The starting design was an antibody Fv modelled against a YbgC/FadM family acyl-CoA thioesterase, with its heavy chain (HC) and light chain (LC) gathered around a lysine-bearing loop of the target. All structures and binding effects described here come from computation, not measurement.

Target sequence: MSQKENFSYSIRVRYSEIDGQKIVFNAHYSTYIDIATTEYFRHVLGDRLQQLADDHSFDPVLRKITLEFIKPAKLDDVLDVFCRVTKLGKSSFELNHEIMRNDELLLKAEVVQVNYNMKSGRAQVIPRKIKDALSHFEKLDLSSF

Starting design: VH: QVQLQESGPGLVKPSETLSLTCTVSGFSISNDDWHWVRQAPGKGLEWLGVILVGGVTEYNTPFTSRLTISVDTSKNQFSLKLSSVTAADTAVYYCARETNHPLDHWGQGTLVTVSS VL: EIVLTQSPDFQSVTPKEKVTITCRASQSVDDELHWYQQKPDQSPKLLIKHTSESASGIPSRFSGSGSGTDFTLTINSLEAEDAATYYCQQTYYLSETFGQGTKLEIK

Computed backbone of the complex, before any changes:
Amino acid sequence: MSQKENFSYSIRVRYSEIDGQKIVFNAHYSTYIDIATTEYFRHVLGDRLQQLADDHSFDPVLRKITLEFIKPAKLDDVLDVFCRVTKLGKSSFELNHEIMRNDELLLKAEVVQVNYNMKSGRAQVIPRKIKDALSHFEKLDLSSF
Amino acid sequence: QVQLQESGPGLVKPSETLSLTCTVSGFSISNDDWHWVRQAPGKGLEWLGVILVGGVTEYNTPFTSRLTISVDTSKNQFSLKLSSVTAADTAVYYCARETNHPLDHWGQGTLVTVSS
Amino acid sequence: EIVLTQSPDFQSVTPKEKVTITCRASQSVDDELHWYQQKPDQSPKLLIKHTSESASGIPSRFSGSGSGTDFTLTINSLEAEDAATYYCQQTYYLSETFGQGTKLEIK
């Protein structure tokens, strides 16, 4: 039995996202990645996602994004935006993304997010339950390497 | 097994920059958070800062203007630079690895004396 | 900044006695409180992680308890080799902080 291990979220390219060359303007890819990341956390954390953001215990912010543009997306393309956590630290984590049109790779991304405390303006610990859920979902070993 | 070793000059003149390197063996530096902690003679432990997974640095508030922590993944090393040092910066400096929050591996420590 | 206040600063104890060291945080750090042992001229050694979990290779006479703001390290049946300085550490917030230390001596 085949197992699908990678999370993805499908997004249809909209007319407002097209530039004068009739392809997706490059900035919108970061929006697609953000949308997929939100849905990834919803998938892994369930209904707790909003509660954790509301109590300020887990509300990560983008610190760094690196995009590699391989092929352009066009109007009405359906993009599968893959999302996975590849490394987990105490207060930061790395994600990898691929954006696919069917079996065709359009874009790769590497993302660093940090769990900031809004009151202090400083990084704070990712709650252990969240680290445990992410590491279990991604099959990462937090205790040794 | 993971091993950490601090290296650098043991004597630094006032107003200059203290520079230390931690060499990590037995583990890839890119996978964890890496800390600097110091201990003035006869005093307690003082957390200086960390370089987090993804290259994000966080520094203890008093040091934000003087401290730089960086990583060199090709040499499996991370470094500390503390500018504008005074005699108050005389301490044993430790590098440490964080696994799942506590500092589970420490270097031997290196004494740095700030004196003219 | 989270201040960790240990008590006592110093204690002279007899072998085989039970020793209790406390650490109070200025605000809640959940269970992100860890304990270290440091012997003279040595690096700190992790004893207890996440309030109550023993680190690898730590004798069973060491235990931790507490939550939120009040934490305790207990040494049941103290041994001579336990003469050291003990530190608590919080890792909930950056900047991370250590307590001021508790020095144990053996009579």

Residues are numbered sequentially along each chain, and those without HC or LC belong to the target. At the centre, K90 formed salt bridges with HC E98 and LC E96, and its backbone hydrogen-bonded to HC D33. HC L52, HC V53 and HC V56 lay against nearby strands. Further salt bridges joined HC E58 to R122, and LC D31 and LC E53 to R128.

## Variant 1: HC N31V/D33Q

HC N31V/D33Q was predicted to bind less well than the starting design. In CDR-H1, HC N31 had only grazed K87, whereas HC D33 had bonded to the K90 backbone. The variant could not be placed reliably, and neither mutation can be blamed individually.

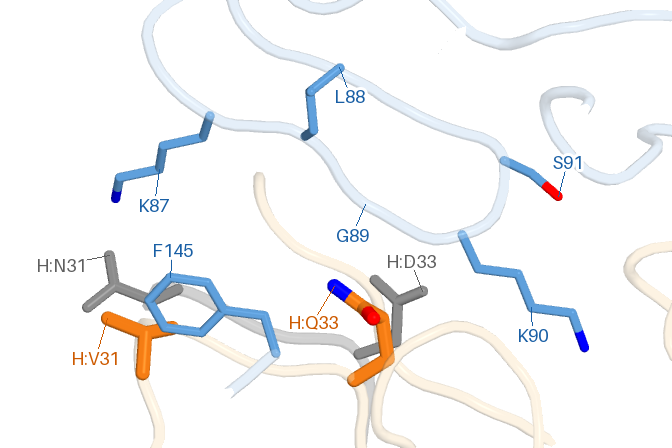
HC N31V/D33Q near K87, K90 and F145, with old side chains gray, new ones orange and target residues blue. Each close-up shows one of several predicted models, with close polar atoms joined by dashes; some don't hold up in repeat predictions, and the text doesn't count them.

## Variant 2: HC D33R

HC D33R caused a large loss of predicted affinity relative to the parent sequence. No dependable complex emerged, but a long, positive side chain probably fits poorly where aspartate had met the backbone of K90, itself a positive residue.

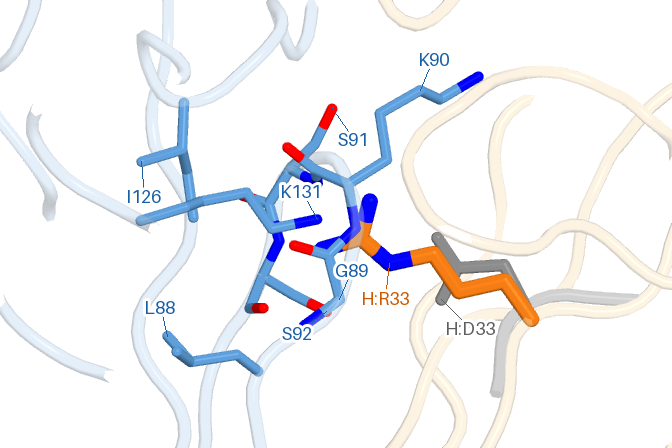
HC D33R, superimposed on the parent pose, near K90, S91 and K131.

## Variant 3: HC S30V/LC L94W

With HC S30V/LC L94W, the Fv was expected to bind more weakly than the parent sequence. HC S30 had hydrogen-bonded to K87, and LC L94 had rested against K90 and A123. The lost hydroxyl or the bulky indole could be responsible, but the new contacts were uncertain.

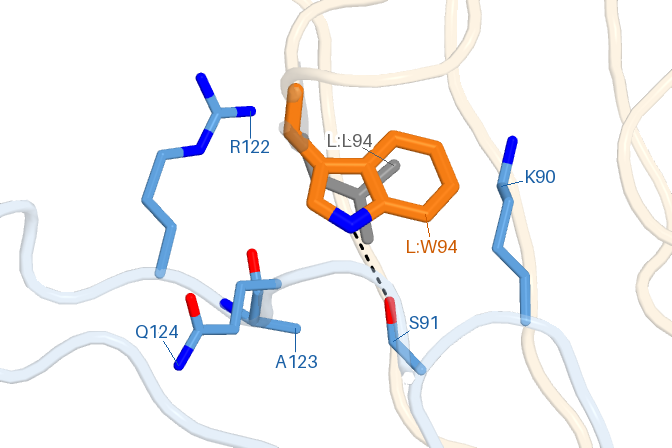
LC L94W beside K90, R122 and A123.

## Variant 4: HC V53T

HC V53T was predicted to be far worse than the parent sequence. This CDR-H2 valine had packed against K87, G89 and E94. Threonine is similar in shape but replaces a methyl with a hydroxyl, which suggests a need for nonpolar packing, although no trustworthy structure confirmed this.

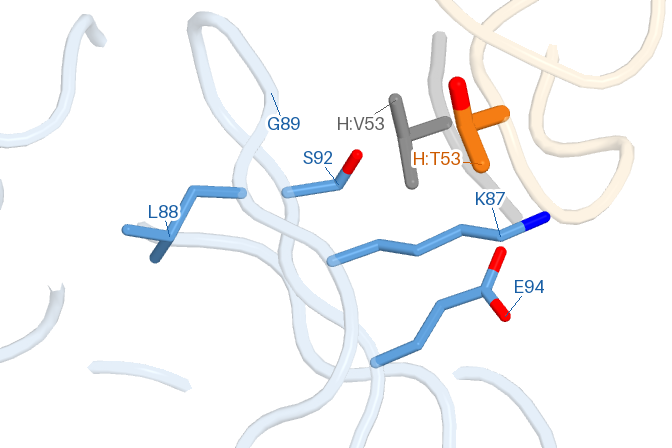
HC V53T among K87, G89 and E94.

## Variant 5: HC V56I

HC V56I lowered predicted affinity from that of the parent sequence. Valine had sat against the strand residues R63 and V114. The variant's placement was unresolved, but there may be too little room for an extra carbon.

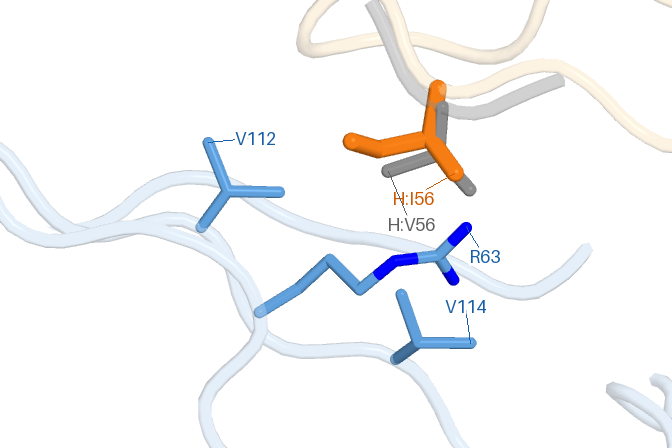
HC V56I facing R63, V112 and V114.

## Variant 6: HC E58R/LC Y92V

HC E58R/LC Y92V was computed to bind much more weakly than the parent sequence. HC E58 had paired with R122, and LC Y92 had lain against V125. No clear pose was obtained. Charge repulsion from R122 is a plausible cause, though losing the aromatic ring may also have mattered.

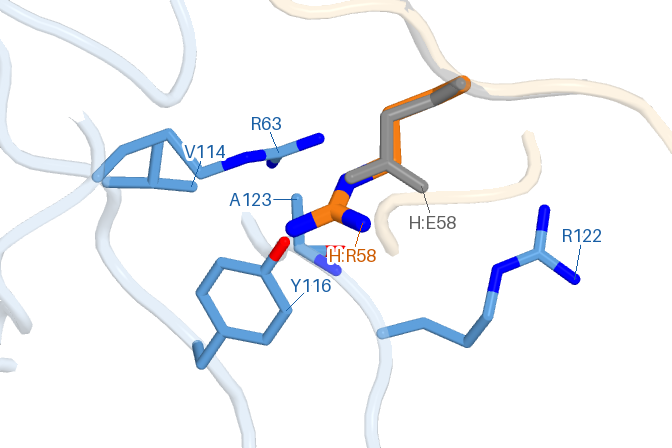
HC E58R, superimposed on the parent pose, near R63, R122 and A123.

## Variant 7: HC N31S/LC Y93E

HC N31S/LC Y93E fared worse than the parent sequence in the prediction. Both original residues were peripheral, with HC N31 brushing K87 and LC Y93 skimming N117, A123 and Q124. These faint contacts do not explain the loss, and the variant gave no reliable model.

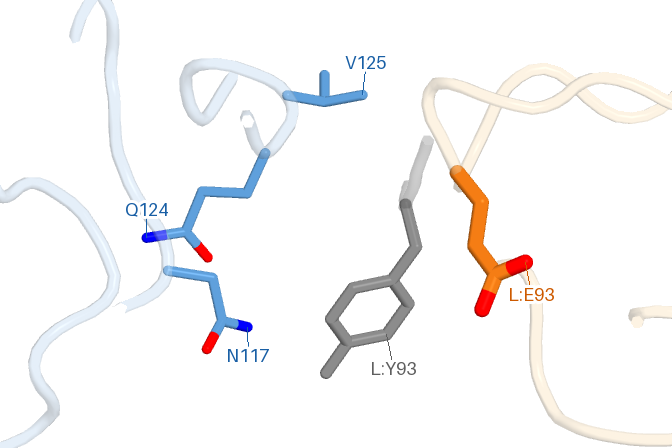
LC Y93E near N117, Q124 and V125.

## Variant 8: HC D32N

HC D32N brought a gain in predicted affinity over the parent sequence. The CDR-H1 aspartate had made no consistent contact, whereas asparagine packed against the terminal residue F145. HC N100 also gained a backbone hydrogen bond to F145. A neutral amide may let this end of the target settle closer. The mutation was carried forward.

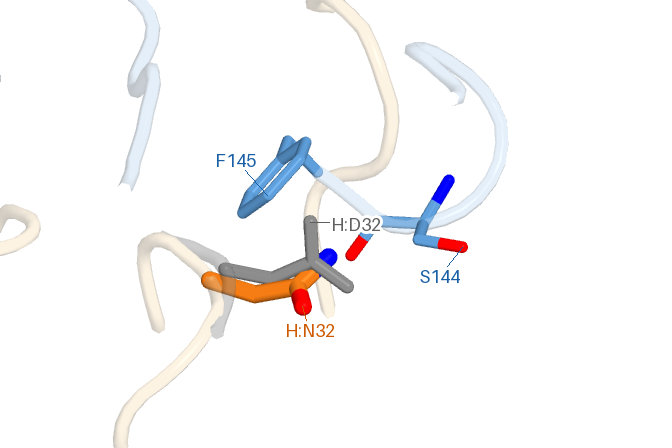
HC D32N beside S144 and F145.

## Variant 9: HC V53H/LC E96D

With HC V53H/LC E96D, modelled binding was much weaker than for the parent sequence. A polar ring replaced the valine packed against K87 and G89, and the acid paired with K90 became shorter. The new geometry was uncertain. Variant 4 makes histidine the likelier cause, but the two effects were not separated.

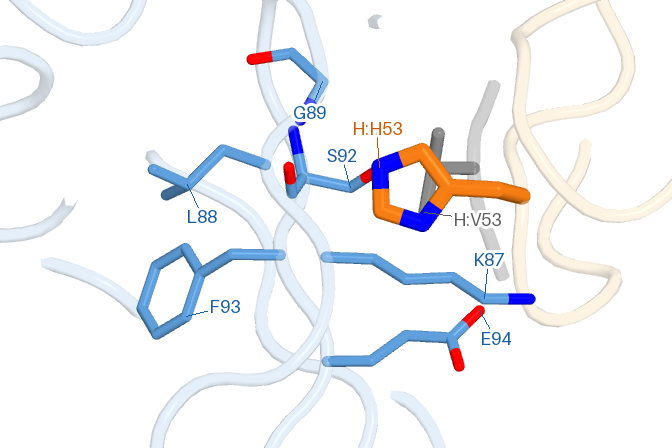
HC V53H among K87, G89, S92 and E94.

## Variant 10: HC L52D

HC L52D was predicted to bind better than the parent sequence. Leucine had simply rested on S92, whereas aspartate hydrogen-bonded to the backbones and side chains of both S91 and S92. Backbone amides and serine hydroxyls are good partners for a carboxylate. These bonds, with added packing around K90, apparently outweighed contacts lost by HC N32 and HC V53. The mutation was kept.

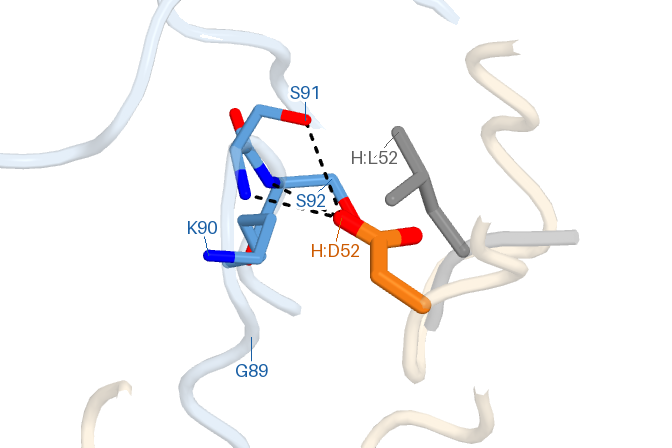
HC L52D beside K90, S91 and S92.

## Variant 11: HC G54R/LC E32H

HC G54R/LC E32H sharply reduced predicted affinity compared with the parent sequence. HC G54 had bonded to S92 through its backbone. Arginine packed against S92 and V112 but brought its charge close to K87. In CDR-L1, LC E32 had formed a salt bridge with R128, which histidine exchanged for packing on P127 and R128 and a bond to the R128 backbone. Either electrostatic penalty could have outweighed the added packing.

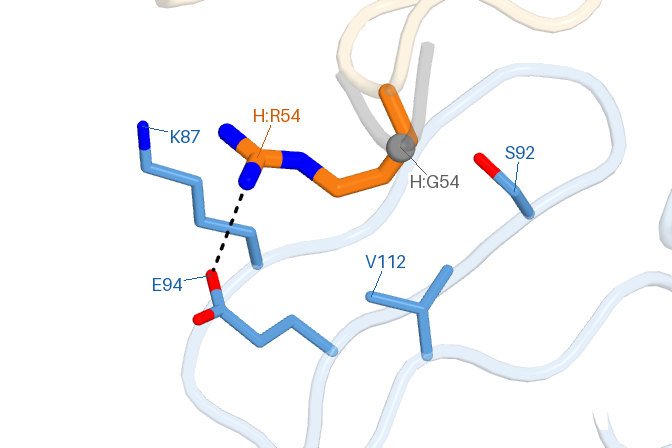
HC G54R near K87, S92 and V112.

## Variant 12: HC V50E

HC V50E was expected to bind about as strongly as the parent sequence. Glutamate preserved valine's packing against K90 and added a salt bridge. Since K90 already had two acidic partners, a third may only have repaid the cost of removing it from water. Valine was retained.

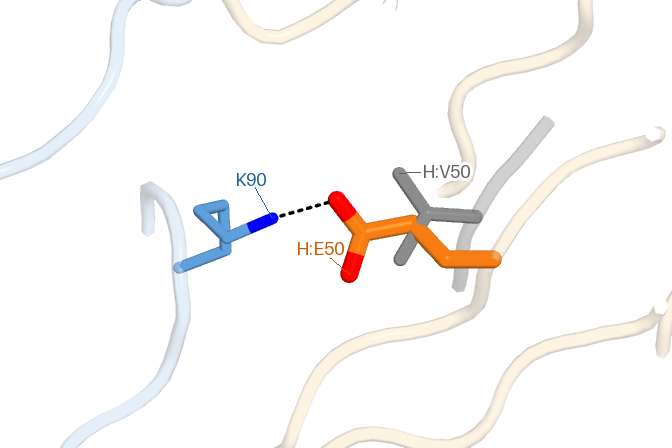
HC V50E next to K90.

## Variant 13: HC D33I/H101D

HC D33I/H101D improved on the parent sequence in predicted binding. Isoleucine kept the packing against G89 and K90 but lost the bond to the K90 backbone, which HC D52 now supplied. In CDR-H3, HC H101 had touched V125 and R128, while aspartate made no lasting contact. Longer-range attraction to this basic surface may have helped, but the contacts do not establish the cause. Both mutations were carried forward.

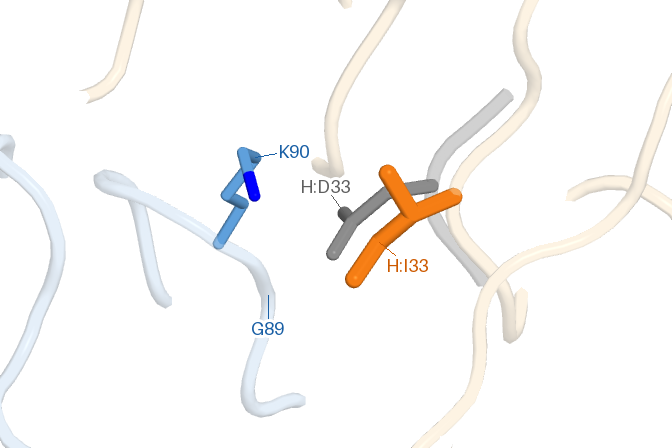
HC D33I against G89 and K90.

## Variant 14: HC T99G

HC T99G left predicted affinity roughly level with the parent sequence. Threonine had packed against S143, whereas glycine scarcely reached L142. Neighbouring HC N100 took over the S143 contact, perhaps compensating. The mutation was not kept.

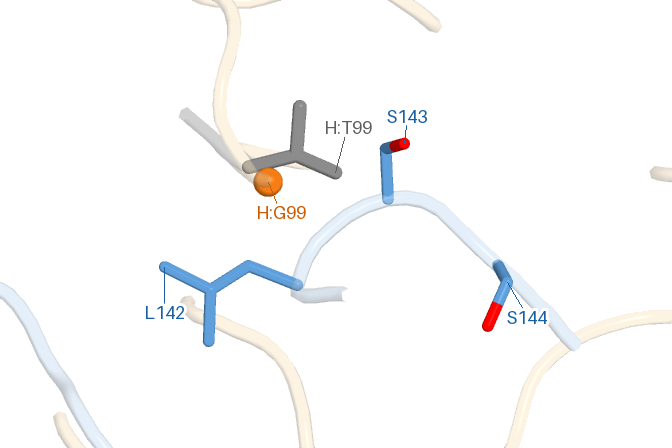
HC T99G near L142, S143 and S144.

## Variant 15: HC I33D/LC E96D

HC I33D/LC E96D was computed to bind more strongly than the parent sequence. The restored HC D33 packed against G89 and K90, as isoleucine had, and reclaimed the K90 backbone bond from HC D52. The shorter LC D96 kept its salt bridge to K90 but no longer packed against it. Elsewhere, HC N32, HC V53 and HC G54 gained contacts with L142, L88 and R63, respectively. Neither mutation can be credited alone, and both were kept.

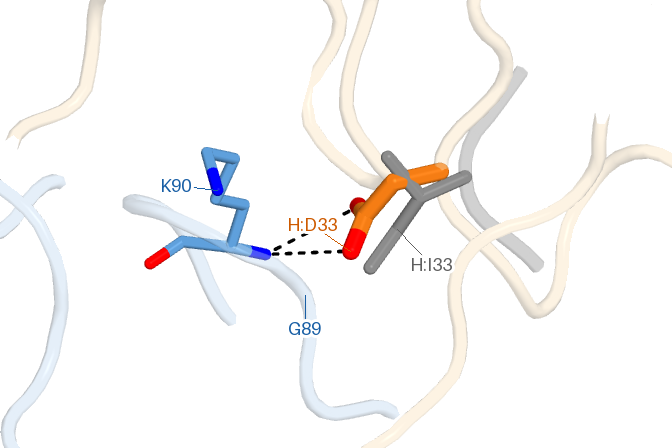
HC I33D against G89 and K90.

## The final design

Variant 15 was the best overall, with a confidently modelled interface and far stronger predicted binding than the starting design. Its net mutations were HC D32N/L52D/H101D and LC E96D.

Final design: VH: QVQLQESGPGLVKPSETLSLTCTVSGFSISNNDWHWVRQAPGKGLEWLGVIDVGGVTEYNTPFTSRLTISVDTSKNQFSLKLSSVTAADTAVYYCARETNDPLDHWGQGTLVTVSS VL: EIVLTQSPDFQSVTPKEKVTITCRASQSVDDELHWYQQKPDQSPKLLIKHTSESASGIPSRFSGSGSGTDFTLTINSLEAEDAATYYCQQTYYLSDTFGQGTKLEIK

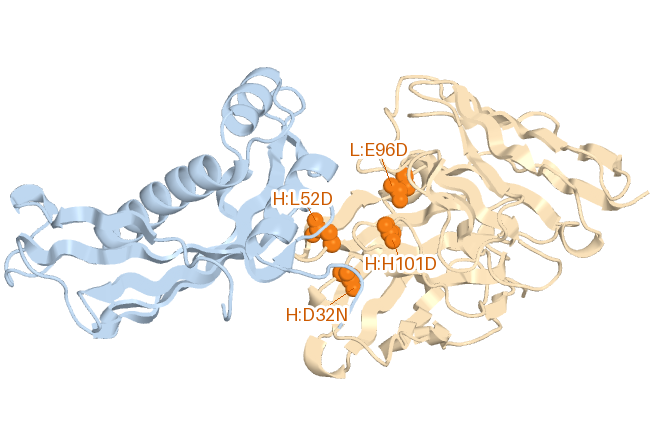
The final complex, with the target pale blue, the binder pale orange and side chains that differ from the start as orange spheres.

The predictions favor a binder that meets this target's basic residues with acids: HC E98 and LC D96 at K90, HC E58 at R122, and LC D31 and LC E32 at R128. They also favor aspartate at HC 52 to bond with S91 and S92, and neutral asparagine at HC 32 near the target's C terminus. HC 33 accommodated aspartate or isoleucine in the combinations tried, while valine was preferred at HC 53 and HC 56.

The changes to avoid are arginine near K90 or R122, and probably near K87, polar side chains at HC 53, and extra bulk at HC 56. A further acid beside K90, at HC 50, offered no predicted advantage.